Q: What surface of the target does this nanobody cover?

A: The modelled site is a patch of loops and helices, with a little strand, on adenosylcobinamide kinase from Leptospira. Every structure and outcome here is computed, not measured in an assay.

Q: The target sequence is: MARMIFISGGCRSGKSKFALEQAGKEEGEKIFLATCPNIDEEMNSRIERHKQERKGWRTIEEEIELSQIFSDLPPGSVIILDCLSLWINNLMYRSSGSLTQDEVQALSLNLANSIQASNAKSVFIVTNEVGMGLVPENREGRTFRDLLGICNQAIALSSQEAYFLVSGLSISLKPKPENAI

The starting nanobody is: QVQLVESGGGSVQAGGSLRLSCAASGRTLSRSAVAWFRQAPGKERENVAVISFGSFQLYYAESVKGRFTISRDNAKNTVYLQMNSLKPEDTAVYYCAAIPYYEGGEATEEDLDYWGQGTQVTVSS

Numbering runs sequentially along each chain, not by an antibody scheme. Each round mutates the best design so far, the parent. Is the interaction likely to be reinforced by serine 30 to proline, in CDR1?

A: No, it is predicted to be undermined. Neither version settles into a reliable pose, so contacts cannot say why. The starting design remains the parent.

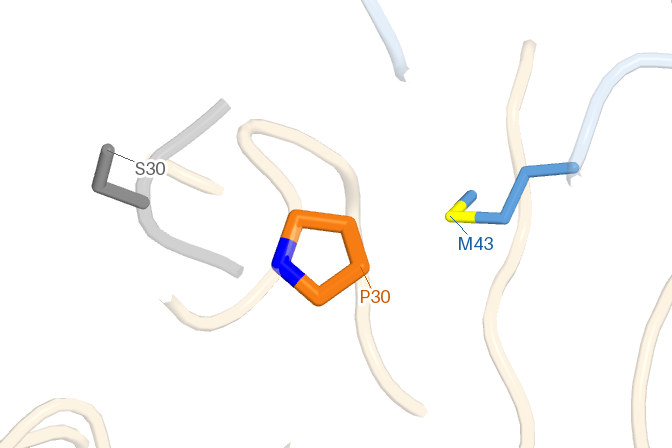
Serine 30 to proline near target Met43, with the old binder laid onto the new pose, the old side chain gray, the new one orange and the target blue. In every panel, a dashed line is a polar contact in that particular model; a bond that most other predictions lack is treated as absent in the text.

Q: Should arginine 31 to lysine in CDR1, together with phenylalanine 56 to glutamine in CDR2, be avoided?

A: Yes, predicted binding drops, and the pair is discarded. The placement is still uncertain, and neither mutation can be singled out.

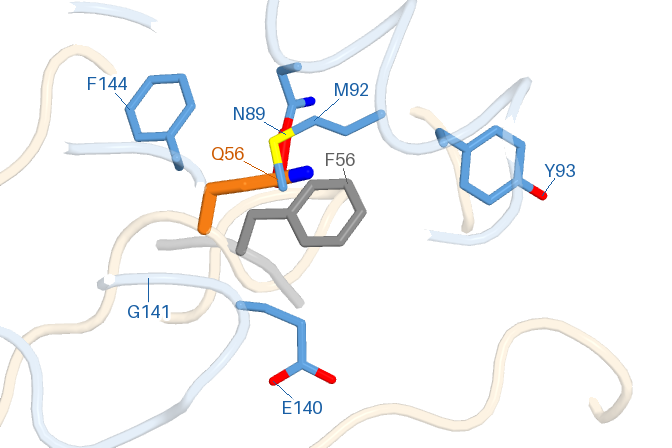
Phenylalanine 56 to glutamine, with target Asn89, Met92, Tyr93, Glu140, Gly141 and Phe144.

Q: Where does phenylalanine 53 to tyrosine, in CDR2, belong: stronger binder, weaker binder or no change?

A: Stronger binder, by prediction, and it becomes the parent. A well-defined pose appears, with Tyr53 lying against target Pro37, Asn89, Asn90 and Tyr93. Its side chain hydrogen-bonds to both asparagines, and its backbone to Asn89. The added hydroxyl plausibly suits a ring sitting among polar amides.

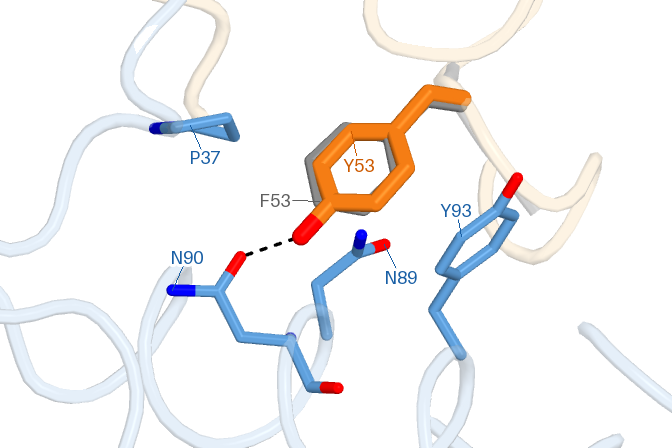
Phenylalanine 53 to tyrosine, with target Pro37, Asn89, Asn90 and Tyr93.

Q: Does glutamine 57 to methionine, in CDR2, favour binding or disfavour it?

A: It strongly disfavours modelled binding, so the parent stands. Gln57 rests against target Phe144, and with methionine the pose becomes unreliable. Methionine usually suits an aromatic neighbour, so this contact does not explain the loss.

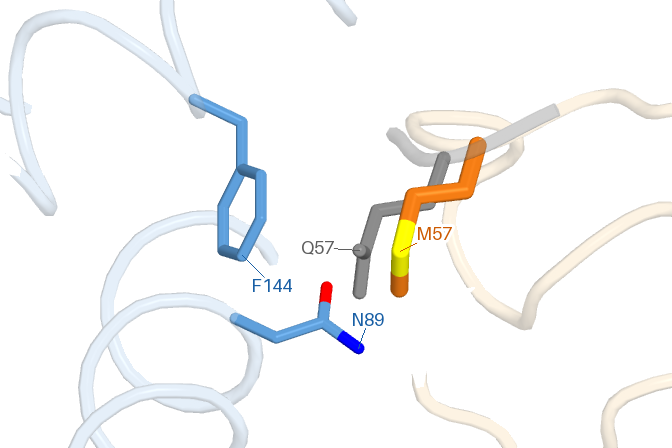
Glutamine 57 to methionine, with target Asn89 and Phe144.

Q: Would serine 30 to glutamate count as affinity-maturing?

A: Yes, it matures predicted affinity and is carried forward. Ser30 only grazes target Tyr93, on a helix, whereas Glu30 lies against it and forms a hydrogen bond. The longer side chain probably brings an acceptor within reach of the tyrosine hydroxyl.

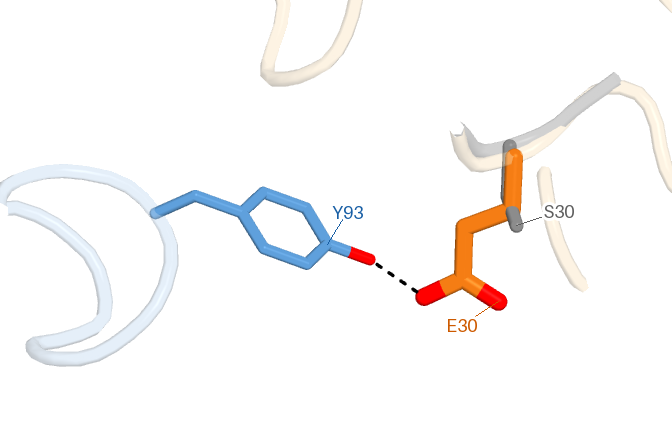
Serine 30 to glutamate, with target Tyr93.

Q: Are glycine 54 to alanine in CDR2 and tyrosine 102 to tryptophan in CDR3 together likely to reinforce the interaction?

A: No, they are predicted to undermine it severely, and neither is kept. In the parent, Gly54 brushes target Tyr93 and Tyr102 brushes target Leu86; the mutant has no dependable placement. Both mutations add bulk, so crowding is possible, but either could be responsible.

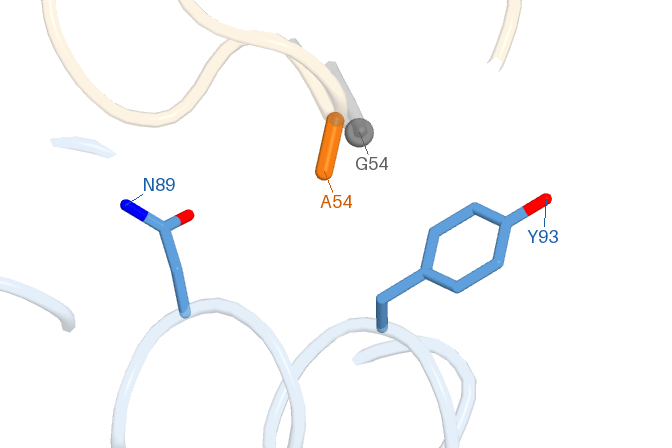
Glycine 54 to alanine, with target Asn89 and Tyr93.

Q: Should threonine 108 to leucine, in CDR3, be avoided?

A: Not necessarily; it is computed to be about neutral, and the parent stays. Either side chain leans on target Arg12. Binder Pro100 and Glu110 lose their contacts with target Arg46, which suggests that those contribute little.

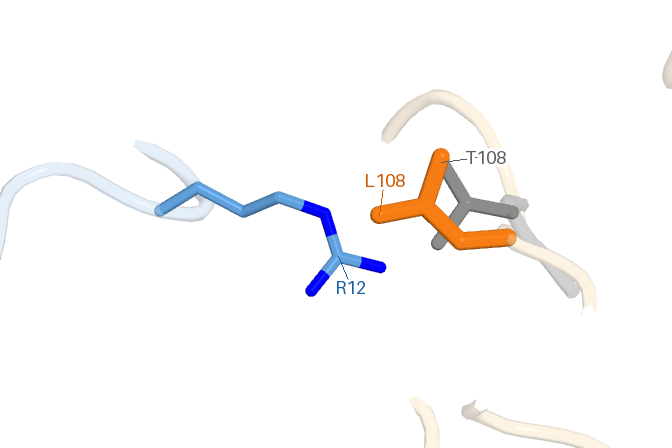
Threonine 108 to leucine, with target Arg12.

Q: Which bin takes glutamate 30 to tyrosine plus arginine 31 to lysine: stronger, weaker or no change?

A: A far weaker binder, as modelled, so the pair is dropped. In the parent, Glu30 hydrogen-bonds to target Tyr93, while Arg31 sits against target Pro37 and Tyr93 and forms a salt bridge with Glu63. The double mutant has no trustworthy pose, and this round alone cannot divide the blame.

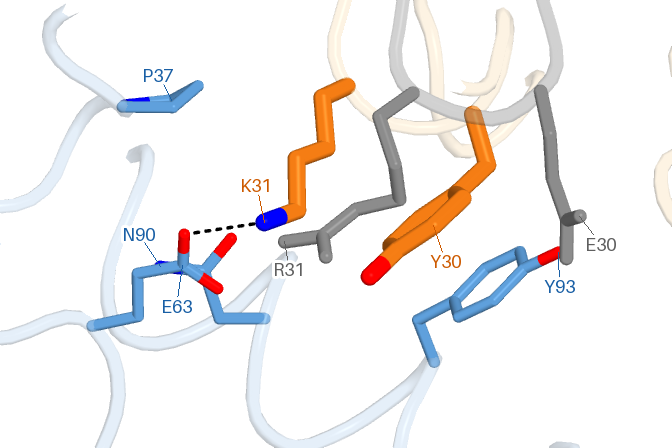
Glutamate 30 to tyrosine and arginine 31 to lysine, with target Pro37, Glu63, Asn90 and Tyr93.

Q: Does arginine 31 to lysine on its own favour binding or disfavour it?

A: Neither, the prediction suggests, and the parent keeps arginine. Lys31 retains the salt bridge to target Glu63 and the contact with Pro37 but gives up Tyr93, while binder Pro100 picks up target Ile47. Either positive side chain seems to serve. That points to Tyr30, alone or in combination, as the cause of the previous round's loss.

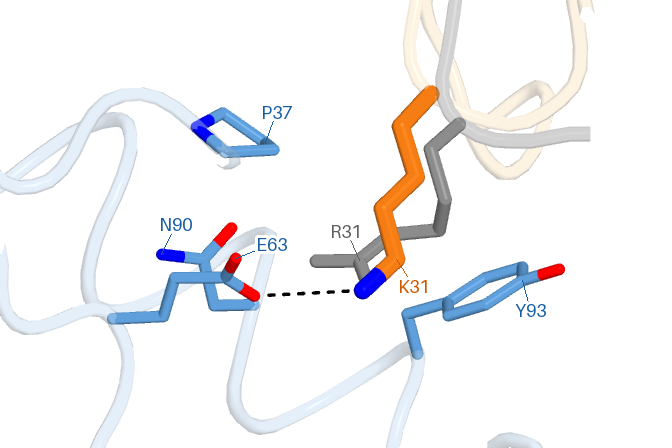
Arginine 31 to lysine, with target Pro37, Glu63, Asn90 and Tyr93.

Q: Would glutamate 103 to glutamine, in CDR3, be considered affinity-maturing?

A: No, expected affinity stays about flat, and it is not adopted. Glu103 forms a salt bridge with target Lys15. Gln103 trades that for a hydrogen bond to target Asp82 and packing against Cys83, keeping the backbone hydrogen bond to Asn128. The amide's new contacts may offset the lost charge pair.

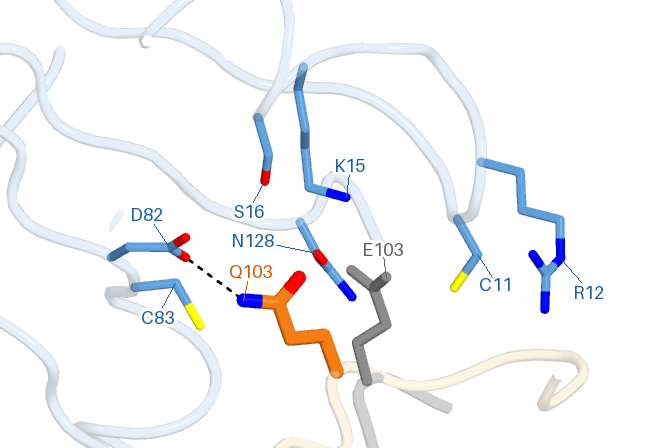
Glutamate 103 to glutamine, with target residues including Lys15, Asp82, Cys83 and Asn128.

Q: Is the interaction likely to be reinforced by tyrosine 114 to valine, in CDR3?

A: No, it is predicted to stay much as it is, so the parent is unchanged. Tyr114 rests on target Met43, while the shorter valine makes no lasting contact. That packing appears dispensable in this parent.

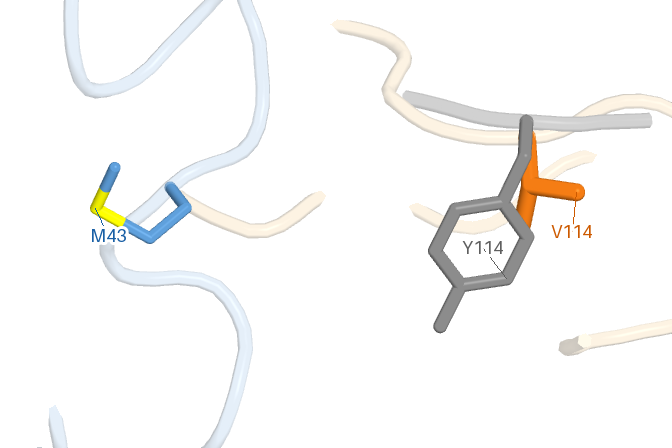
Tyrosine 114 to valine, with target Met43.

Q: Should proline 100 to glycine with leucine 112 to isoleucine, both in CDR3, be avoided?

A: No, the pair boosts predicted binding and both join the parent. Pro100 sits against target Arg46, whereas Gly100 lightly touches target Cys36, Ile39, Met43 and Ile47. Binder position 112 has no persistent target contact either way. Glycine's flexibility may let the loop settle differently, but neither mutation is tested alone.

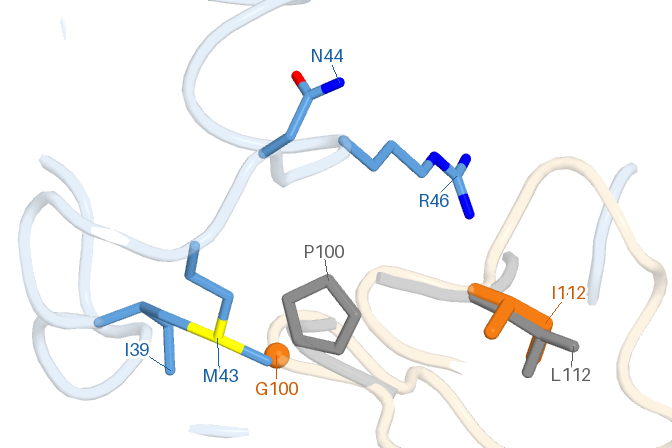
Proline 100 to glycine and leucine 112 to isoleucine, with target Ile39, Met43, Asn44 and Arg46.

Q: How does serine 52 to aspartate, in CDR2, sort: stronger, weaker or no change?

A: A stronger binder in the prediction, and the new parent. Ser52 scarcely reaches target Asn89, while Asp52 hydrogen-bonds to it, a carboxylate being a good acceptor for an amide. Nearby, binder Tyr53 gains packing against target Cys36 and Leu86, giving up its packing and backbone bond with Asn89 and its hydrogen bond to Asn90. Binder Arg31 now bonds to target Asn90, so the gain may reflect this whole rearrangement.

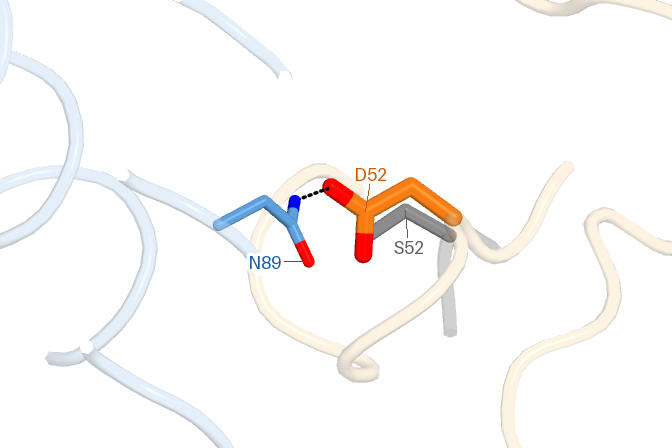
Serine 52 to aspartate, with target Asn89.

Q: Does threonine 108 to glutamine favour binding or disfavour it?

A: Neither, it seems from the model, so threonine stays. Thr108 only skims target Arg12 in this parent. Gln108 makes fuller contact, and binder Thr28 gains a backbone hydrogen bond to target Asn38, yet these additions bring no clear benefit.

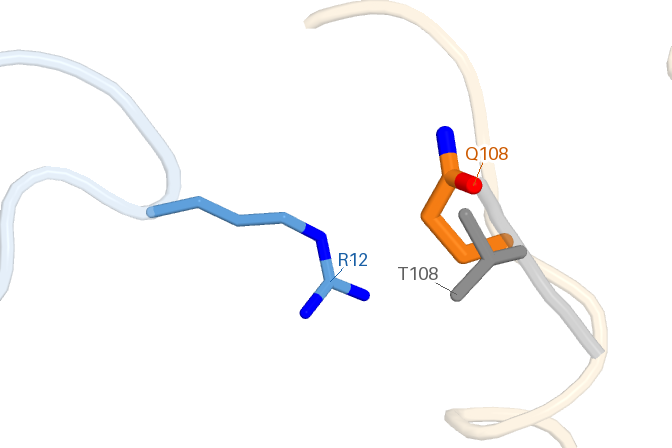
Threonine 108 to glutamine, with target Arg12.

Q: Would tyrosine 53 to glycine be an affinity-maturing mutation?

A: No, it sharply erodes predicted affinity and is rejected. Tyr53 nestles against target Cys36, Pro37 and Leu86, while Gly53 merely grazes target Asn89. Binder Tyr114 also loses a hydrogen bond to the backbone of target Glu42, although binder Thr108 gains packing against target Arg12. Removing the ring probably leaves a hydrophobic patch unfilled.

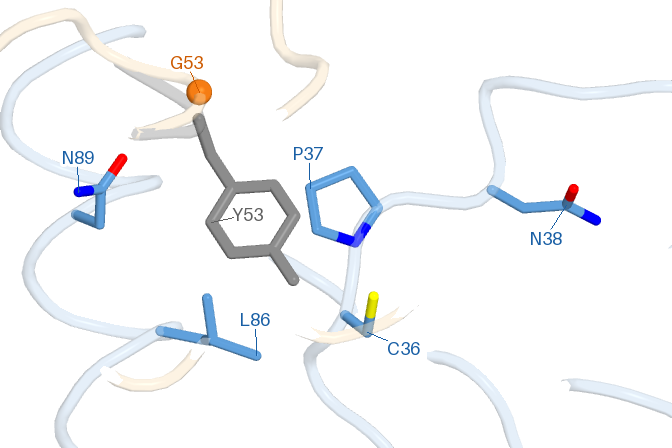
Tyrosine 53 to glycine, with target Cys36, Pro37, Asn38, Leu86 and Asn89.

Q: Which design comes out best overall?

A: The one combining serine 30 to glutamate, serine 52 to aspartate, phenylalanine 53 to tyrosine, proline 100 to glycine and leucine 112 to isoleucine. It has a confidently modelled interface and is predicted to bind far better than the start.

Its sequence is: QVQLVESGGGSVQAGGSLRLSCAASGRTLERSAVAWFRQAPGKERENVAVIDYGSFQLYYAESVKGRFTISRDNAKNTVYLQMNSLKPEDTAVYYCAAIGYYEGGEATEEDIDYWGQGTQVTVSS

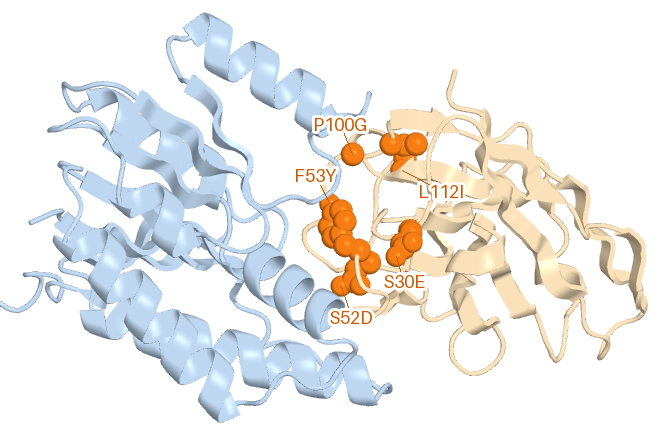
The whole final complex, with the target pale blue, the binder pale orange and the side chains that differ from the start as orange spheres.

Q: So what does this target want from a binder?

A: The predictions favour tyrosine at binder position 53, against target Cys36, Pro37 and Leu86, supported by hydrogen-bond acceptors: Asp52 for target Asn89 and Glu30 for target Tyr93. At position 31, either arginine or lysine pairs with target Glu63. They also favour keeping Gln57 against target Phe144. Binder Phe56 covers target Asn89, Met92, Tyr93 and Glu140, though its contribution is never isolated.

In CDR3, they favour Gly100 and Ile112 as a pair. Binder Tyr101 lies against target Cys36 and Leu86, and binder Asp111 forms a salt bridge with target Arg12, but neither is varied. Positions 103, 108 and 114 tolerate the replacements tried, without gain.

The predictions argue against glycine at 53, methionine at 57, proline and probably tyrosine at 30, and the pairings of Ala54 with Trp102 and Lys31 with Gln56.